Client: The target is a putative quinol monooxygenase from Maridesulfovibrio sp.

Target sequence: MTARIKAKSGCVDELRARLEKSVGGCAGQEGLLIYYLHQDKDDPALFMVYGHFSSEASYRMHMDSELLRKTYDDIVGLVESLPEVKFWTMLEKTGV

Starting antibody Fv: VH: EVQLQQSGAELVKPGASVKLSCTASGFTNTSLFIHWVKQRPEQGLEWIGRIHTGSGNTKYDPKFQGKATITADTSSNSAYLQLSSLTSEDTAVYYCSRYRLGIGLDYWGQGTLVTVSA VL: DIQMTQSPSSLSASLGGKVTITCKASQDIISALAWYQHKPGKGPRLLIHYASSLQPGIPSRFSGSGSGRDYSFSISNLEPEDIATYYCLQTAQDLTFGGGTKLEIK

Here is the predicted structure of the unmutated complex.
Amino acid sequence: MTARIKAKSGCVDELRARLEKSVGGCAGQEGLLIYYLHQDKDDPALFMVYGHFSSEASYRMHMDSELLRKTYDDIVGLVESLPEVKFWTMLEKTGV
Amino acid sequence: EVQLQQSGAELVKPGASVKLSCTASGFTNTSLFIHWVKQRPEQGLEWIGRIHTGSGNTKYDPKFQGKATITADTSSNSAYLQLSSLTSEDTAVYYCSRYRLGIGLDYWGQGTLVTVSA
Amino acid sequence: DIQMTQSPSSLSASLGGKVTITCKASQDIISALAWYQHKPGKGPRLLIHYASSLQPGIPSRFSGSGSGRDYSFSISNLEPEDIATYYCLQTAQDLTFGGGTKLEIK
Repeated sequence: MTARIKAKSGCVDELRARLEKSVGGCAGQEGLLIYYLHQDKDDPALFMVYGHFSSEASYRMHMDSELLRKTYDDIVGLVESLPEVKFWTMLEKTGV
Repeated sequence: EVQLQQSGAELVKPGASVKLSCTASGFTNTSLFIHWVKQRPEQGLEWIGRIHTGSGNTKYDPKFQGKATITADTSSNSAYLQLSSLTSEDTAVYYCSRYRLGIGLDYWGQGTLVTVSA
Repeated sequence: DIQMTQSPSSLSASLGGKVTITCKASQDIISALAWYQHKPGKGPRLLIHYASSLQPGIPSRFSGSGSGRDYSFSISNLEPEDIATYYCLQTAQDLTFGGGTKLEIK
């Protein structure tokens, strides 16, 4: 899973802080294998979350979690548009 | 209490335009994703488009490109749907709804009936 | 551009019975699907989000299931107030409603 999130003008620092807190709070979540926050190197207002889940069920639990619920409610005023979520089939991995 | 209040029923002639309003109250956030949905009795529900009220960013279903224009006024906590070049196919109830990230359309206005008649 | 195929278009059932409605997406929507109840003269009511999660205050006789492209919605122990039109909504990419299912109770 990848999610692209773009900050509204003047909201970059606050959005970053909210996203950092949200990602850090997911530590130890069952079935959440990788959950990494990125900022675009050229556009500081653009963020990307890379998520890797053990199953569709664990992804559904994450999406329904209180932590993510609060994150979405907190950032709605900080973003330009809906987060863009895309799903991927993992074909190959190294390291983990 | 959280509410989406829509403007009253409209009776309009073919070829005219109409502007419908949706006013939000009781929401803690000052920016909302407001969606507009068309409901014809025999056609079910159709998504028209949405606006992010804080940024003004919009998106439309291709079927409503050129027909519908969605705007917002943050000072009045309102979103608007303008329908142009009205025909009998535009006779419907029009709903506004709040999209809650990660959930969907959770709060709905009461609907506004638009009747296009010669 | 996700299409939703909802079936059946209408149902008739007895009080206390059970009905099941299905929605099929044109592509995998990873449980990004909601179910709505719509009664004449009222705005739609969100019943279920994320395929299977009941909204607060919705009776447990309403249920949803499914994954990938195939989703089901069921009402058990049918009551007179369940007379309505029901819709699925995919929320994965923009929004697309299913065609609706008109439920009648005899």

Every structure and outcome here comes from computational prediction, and none is confirmed by experiment.

Numbering each chain sequentially, what does light-chain Y50W do in the first round?

Consultant: It outperforms the start in silico by a wide margin and becomes the parent sequence. In CDR-L2, tyrosine rests against the target's helical R60 and M63. Tryptophan also reaches Y59 and D64, so its broader ring probably covers this surface more fully.

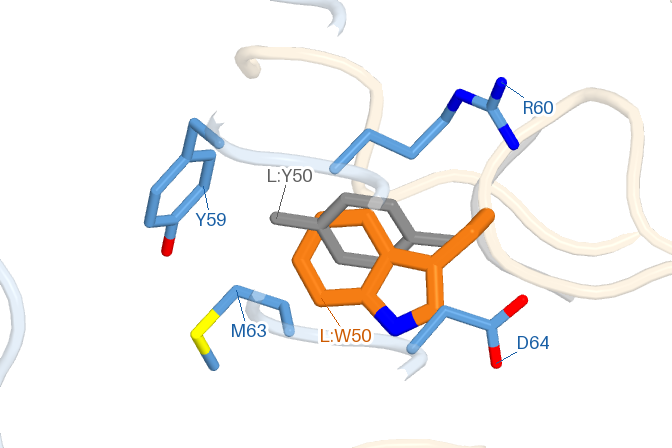
Light-chain Y50W beside target Y59, R60, M63 and D64, with the old side chain gray, the new one orange and target residues blue. In every panel, a dashed line is a polar contact in that particular model; the text goes by what most predictions agree on, which may be fewer bonds.

Client: What about heavy-chain G102E?

Consultant: It is far inferior by the score. This CDR-H3 glycine grazes target M63 and Y72, and the variant cannot be placed reliably. There may be no room for a charged side chain.

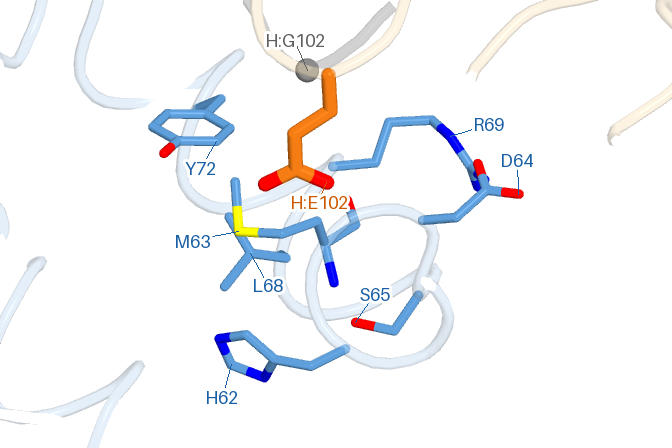
Heavy-chain G102E overlaid on the parent's pose, near target M63, R69 and Y72.

Client: And heavy-chain S31Q+H52N with light-chain S31N?

Consultant: The combination underperforms badly in silico. In the parent, heavy-chain S31 skims target K8, V76 and G77, heavy-chain H52 hydrogen-bonds to the V76 backbone, and light-chain S31 hydrogen-bonds to target E56. The variant's placement is uncertain, and no single edit can be blamed.

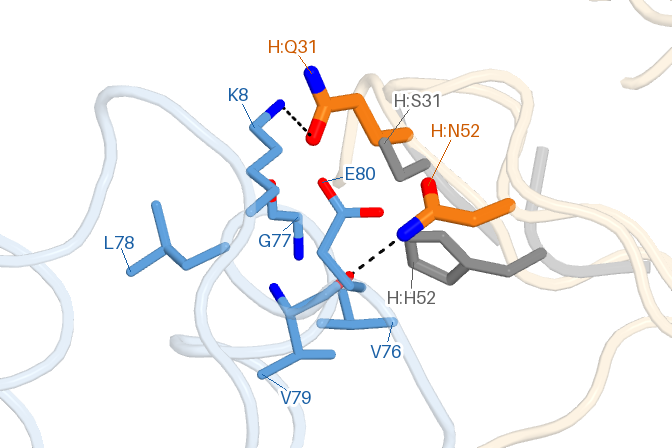
Heavy-chain S31Q+H52N near target K8, V76, V79 and E80.

Client: How does heavy-chain N29L+S31Y+I103W fare?

Consultant: By the score, it is much inferior. N29 in CDR-H1 hydrogen-bonds to the target's D73 backbone, which a leucine side chain cannot do. The other edits put large rings where contact is light. Lost bonding or crowding could matter, but there is no dependable structure to check.

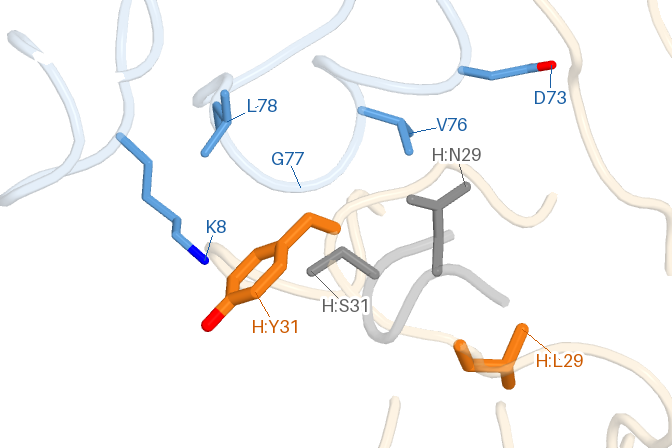
Heavy-chain N29L+S31Y overlaid on the parent's pose, near target D73, V76 and G77.

Client: What happens with light-chain D28E?

Consultant: It is level with the parent in silico and is not kept. The CDR-L1 aspartate has no consistent target contact. Glutamate brings its negative charge near target E56, at no evident cost.

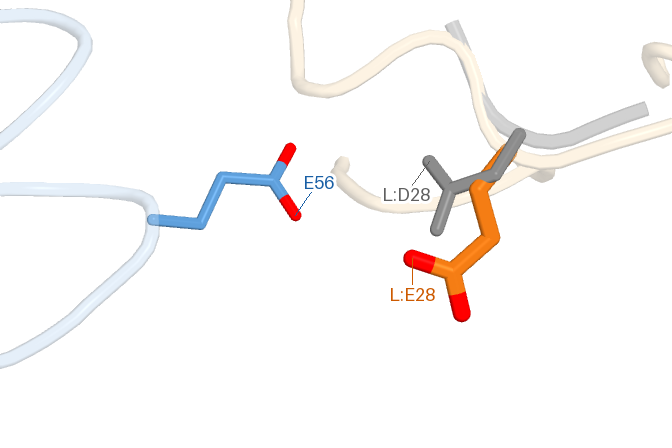
Light-chain D28E near target E56.

Client: And light-chain S52D?

Consultant: It underperforms heavily in silico. The CDR-L2 serine only brushes target R60, while aspartate forms a salt bridge with it, and light-chain S31 gains a hydrogen bond to it too. These favorable-looking contacts do not explain the result.

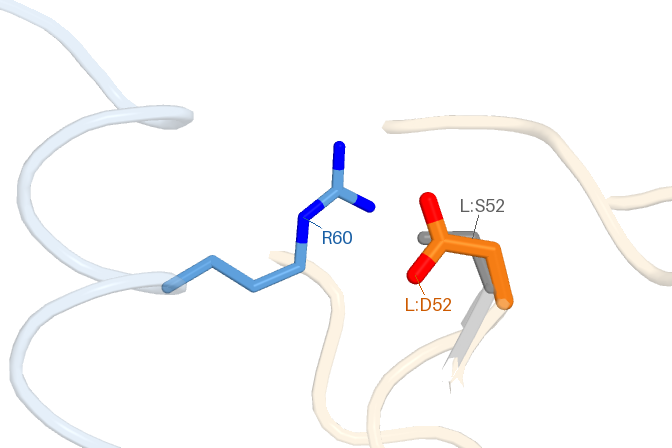
Light-chain S52D beside target R60.

Client: What does heavy-chain L101M do?

Consultant: It is superior by the score and joins the parent sequence. Leucine in CDR-H3 lies against target Y72, V76 and P83. Methionine keeps these and adds L82, suggesting that a longer, flexible chain suits this hydrophobic patch. Heavy-chain H52 also regains a hydrogen bond to the target's V79 backbone.

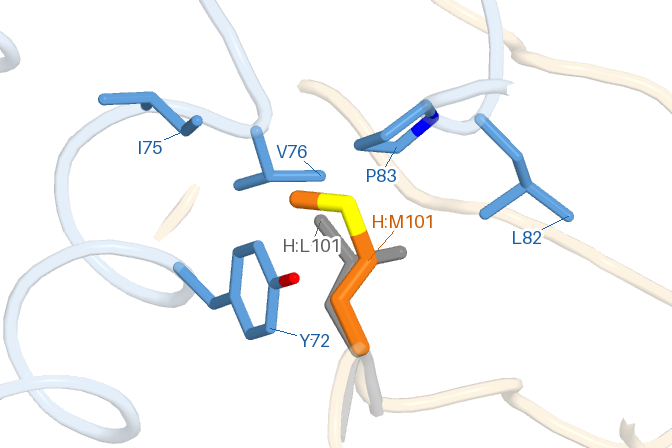
Heavy-chain L101M among target Y72, V76, L82 and P83.

Client: How about heavy-chain G54F+S55D+R100K?

Consultant: The set is far inferior by the score. In the parent, G54 lies near target K8, S55 hydrogen-bonds to the target's E80 backbone, and R100 forms a salt bridge with target D73. The variant has no trustworthy placement. Aspartate might repel E80, but the edits cannot be separated.

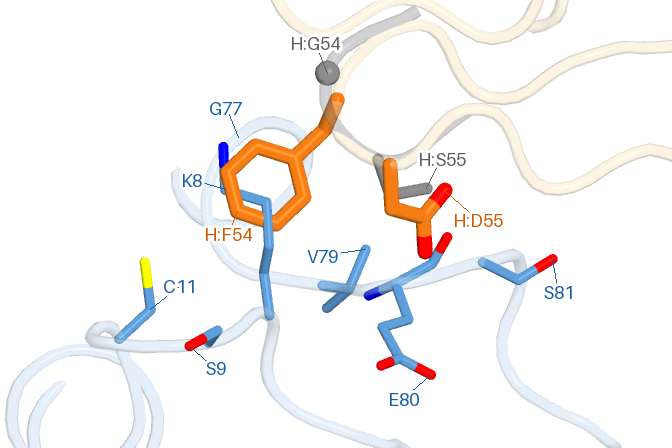
Heavy-chain G54F+S55D overlaid on the parent's pose, near target K8, V79 and E80.

Client: What does light-chain W50Q give?

Consultant: It underperforms the parent in silico. Tryptophan spans target Y59, R60, M63 and D64, whereas glutamine leaves Y59 and only grazes the rest. A slim polar side chain seems a poor substitute for the ring.

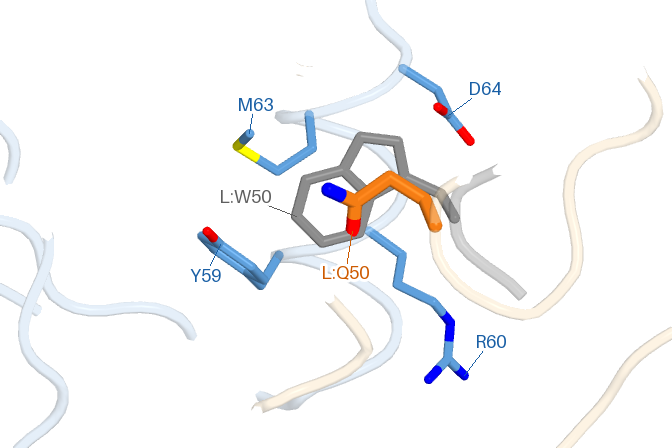
Light-chain W50Q facing target Y59, R60, M63 and D64.

Client: And light-chain W50F?

Consultant: Phenylalanine is also inferior by the score. It retains close contact only with target M63, and light-chain S31 loses its contact with target R60. Taken with tyrosine and glutamine, this suggests that the size of the ring matters beyond being aromatic.

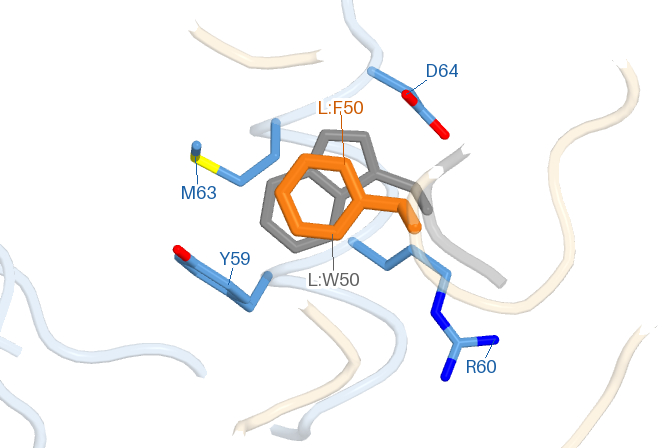
Light-chain W50F facing target Y59, R60, M63 and D64.

Client: What about heavy-chain H52L+S55T with light-chain S52Q?

Consultant: Together they outperform the parent in silico, and all are carried forward. In CDR-H2, L52 trades histidine's hydrogen bonds to the target's V76 and V79 backbone for packing against V79 and S81. T55 keeps the bond to the target's E80 backbone and adds contact with K8. Light-chain Q52 settles against target R60. Closer packing may outweigh the lost bonds, including those from heavy-chain R50 and N57 to target S81, but no edit earns the credit alone.

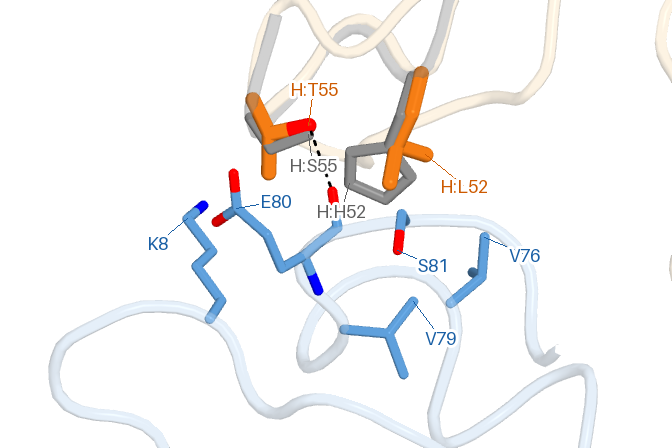
Heavy-chain H52L+S55T near target K8, V79, E80 and S81.

Client: How does heavy-chain Y99F compare?

Consultant: The score is essentially unchanged, so the parent stays. Either ring in CDR-H3 makes only glancing contact with target L82, and the hydroxyl appears dispensable.

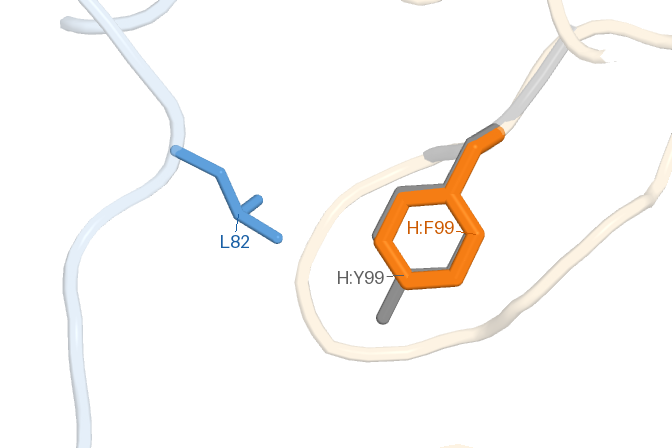
Heavy-chain Y99F near target L82.

Client: And heavy-chain T55D with light-chain S31N+W50Y?

Consultant: This variant underperforms severely in silico. It replaces the threonine against target K8 and E80, the serine bonded to target E56, and the broad tryptophan, and its position on the target is unresolved. Tyrosine is already the inferior choice at light-chain 50, but each edit's share here is unknown.

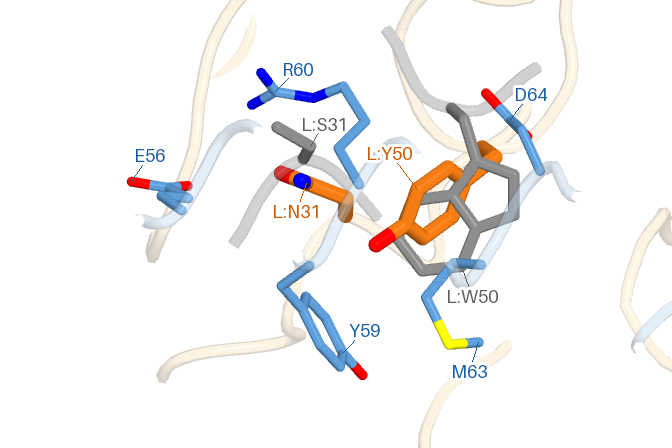
Light-chain S31N+W50Y near target E56, Y59, R60 and M63.

Client: What does heavy-chain F33N do?

Consultant: It is much inferior by the score. The CDR-H1 phenylalanine covers target V76, S81 and L82, while asparagine holds only L82. Heavy-chain M101 loses target L82, and heavy-chain L52 shifts from target V79 to L82. The ring probably supports this whole hydrophobic cluster.

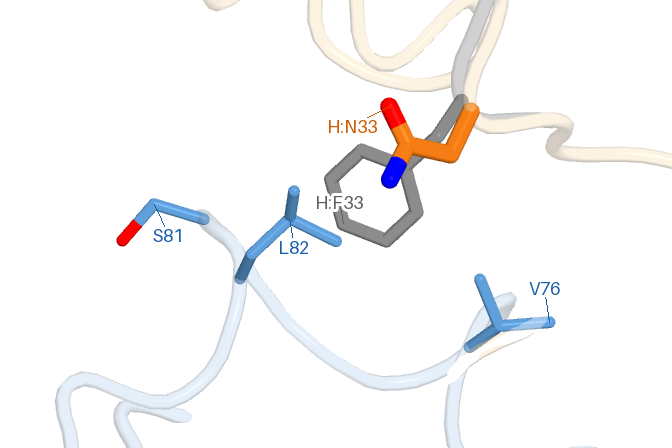
Heavy-chain F33N beside target V76, S81 and L82.

Client: What about heavy-chain S31W+G54Y+M101I?

Consultant: In silico, it underperforms by a large margin. Both new rings press against target G77, where the small originals have little target contact. Isoleucine keeps target Y72, V76 and L82 but loses P83, and heavy-chain R50 and N57 lose contacts too. Added bulk or shorter reach could be responsible.

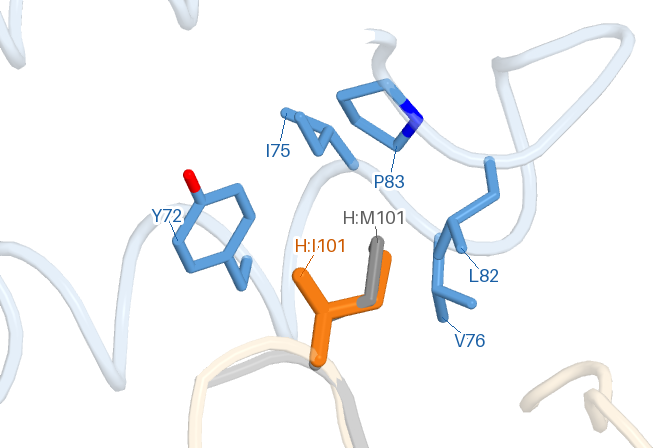
Heavy-chain M101I among target Y72, V76, L82 and P83.

Client: And heavy-chain G54S?

Consultant: It ties with the parent in silico and is not adopted. Like glycine, serine in this CDR-H2 position just brushes target K8. Heavy-chain L52 loses contact with target S81 without apparent penalty.

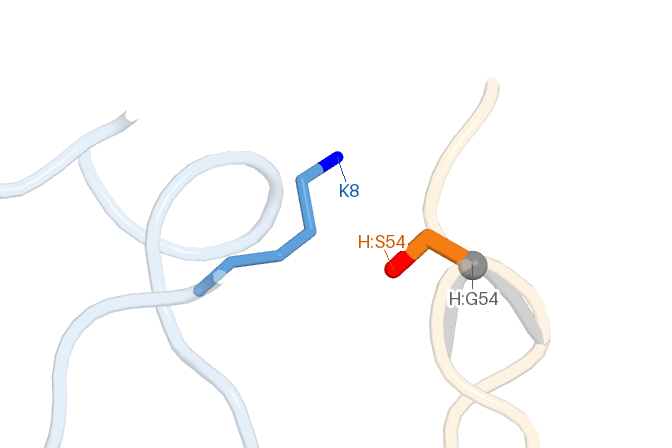
Heavy-chain G54S near target K8.

Client: How does light-chain I30L fare?

Consultant: By the score it is about equal, so isoleucine stays. Both CDR-L1 side chains nestle against target E56, Y59 and F87, which seem to accept either branching pattern.

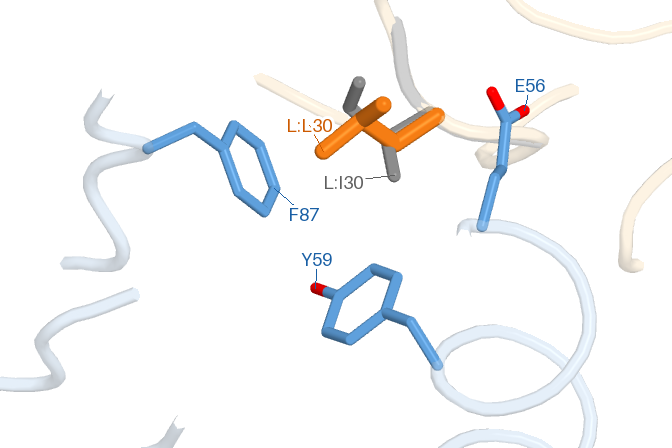
Light-chain I30L beside target E56, Y59 and F87.

Client: Which design is best overall?

Consultant: The one carrying heavy-chain H52L+S55T+L101M and light-chain Y50W+S52Q. It is far superior to the start by the score, and its interface is predicted with confidence.

Final sequence: VH: EVQLQQSGAELVKPGASVKLSCTASGFTNTSLFIHWVKQRPEQGLEWIGRILTGTGNTKYDPKFQGKATITADTSSNSAYLQLSSLTSEDTAVYYCSRYRMGIGLDYWGQGTLVTVSA VL: DIQMTQSPSSLSASLGGKVTITCKASQDIISALAWYQHKPGKGPRLLIHWAQSLQPGIPSRFSGSGSGRDYSFSISNLEPEDIATYYCLQTAQDLTFGGGTKLEIK

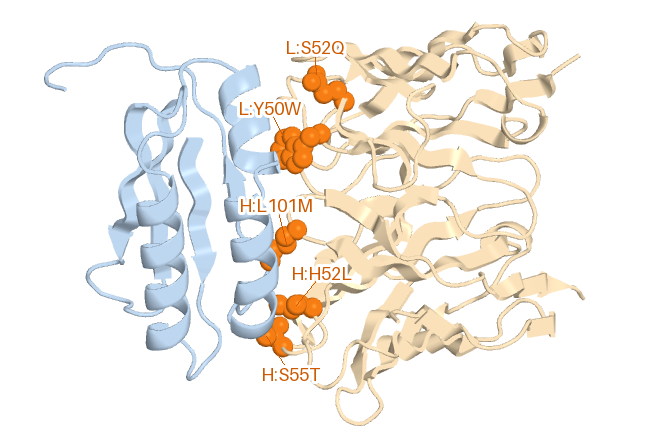
The final complex, with the target pale blue, the binder pale orange and side chains that differ from the start as orange spheres.

Client: What does this target want from a binder?

Consultant: The predictions favor broad packing on two patches. The target's helical face at Y59, R60, M63 and D64 prefers tryptophan at light-chain 50 over tyrosine, phenylalanine or glutamine. The patch around target Y72, V76, L82 and P83 favors a ring at heavy-chain 33 and flexible methionine at heavy-chain 101. Leucine at heavy-chain 52, threonine at heavy-chain 55 and glutamine at light-chain 52 are favored as a set.

The best model also retains polar links, though none is tested alone: heavy-chain R100 to target D73, light-chain S31 to target E56, and light-chain H49 and S53 to target D64. Conservative edits are tolerated at heavy-chain 54 and 99 and light-chain 28 and 30.

The predictions argue against glutamate at heavy-chain 102, asparagine at heavy-chain 33, and aspartate at light-chain 52 despite its salt bridge. Large rings at heavy-chain 31 or 54 and aspartate at heavy-chain 55 are suspect, though they appear only in combinations.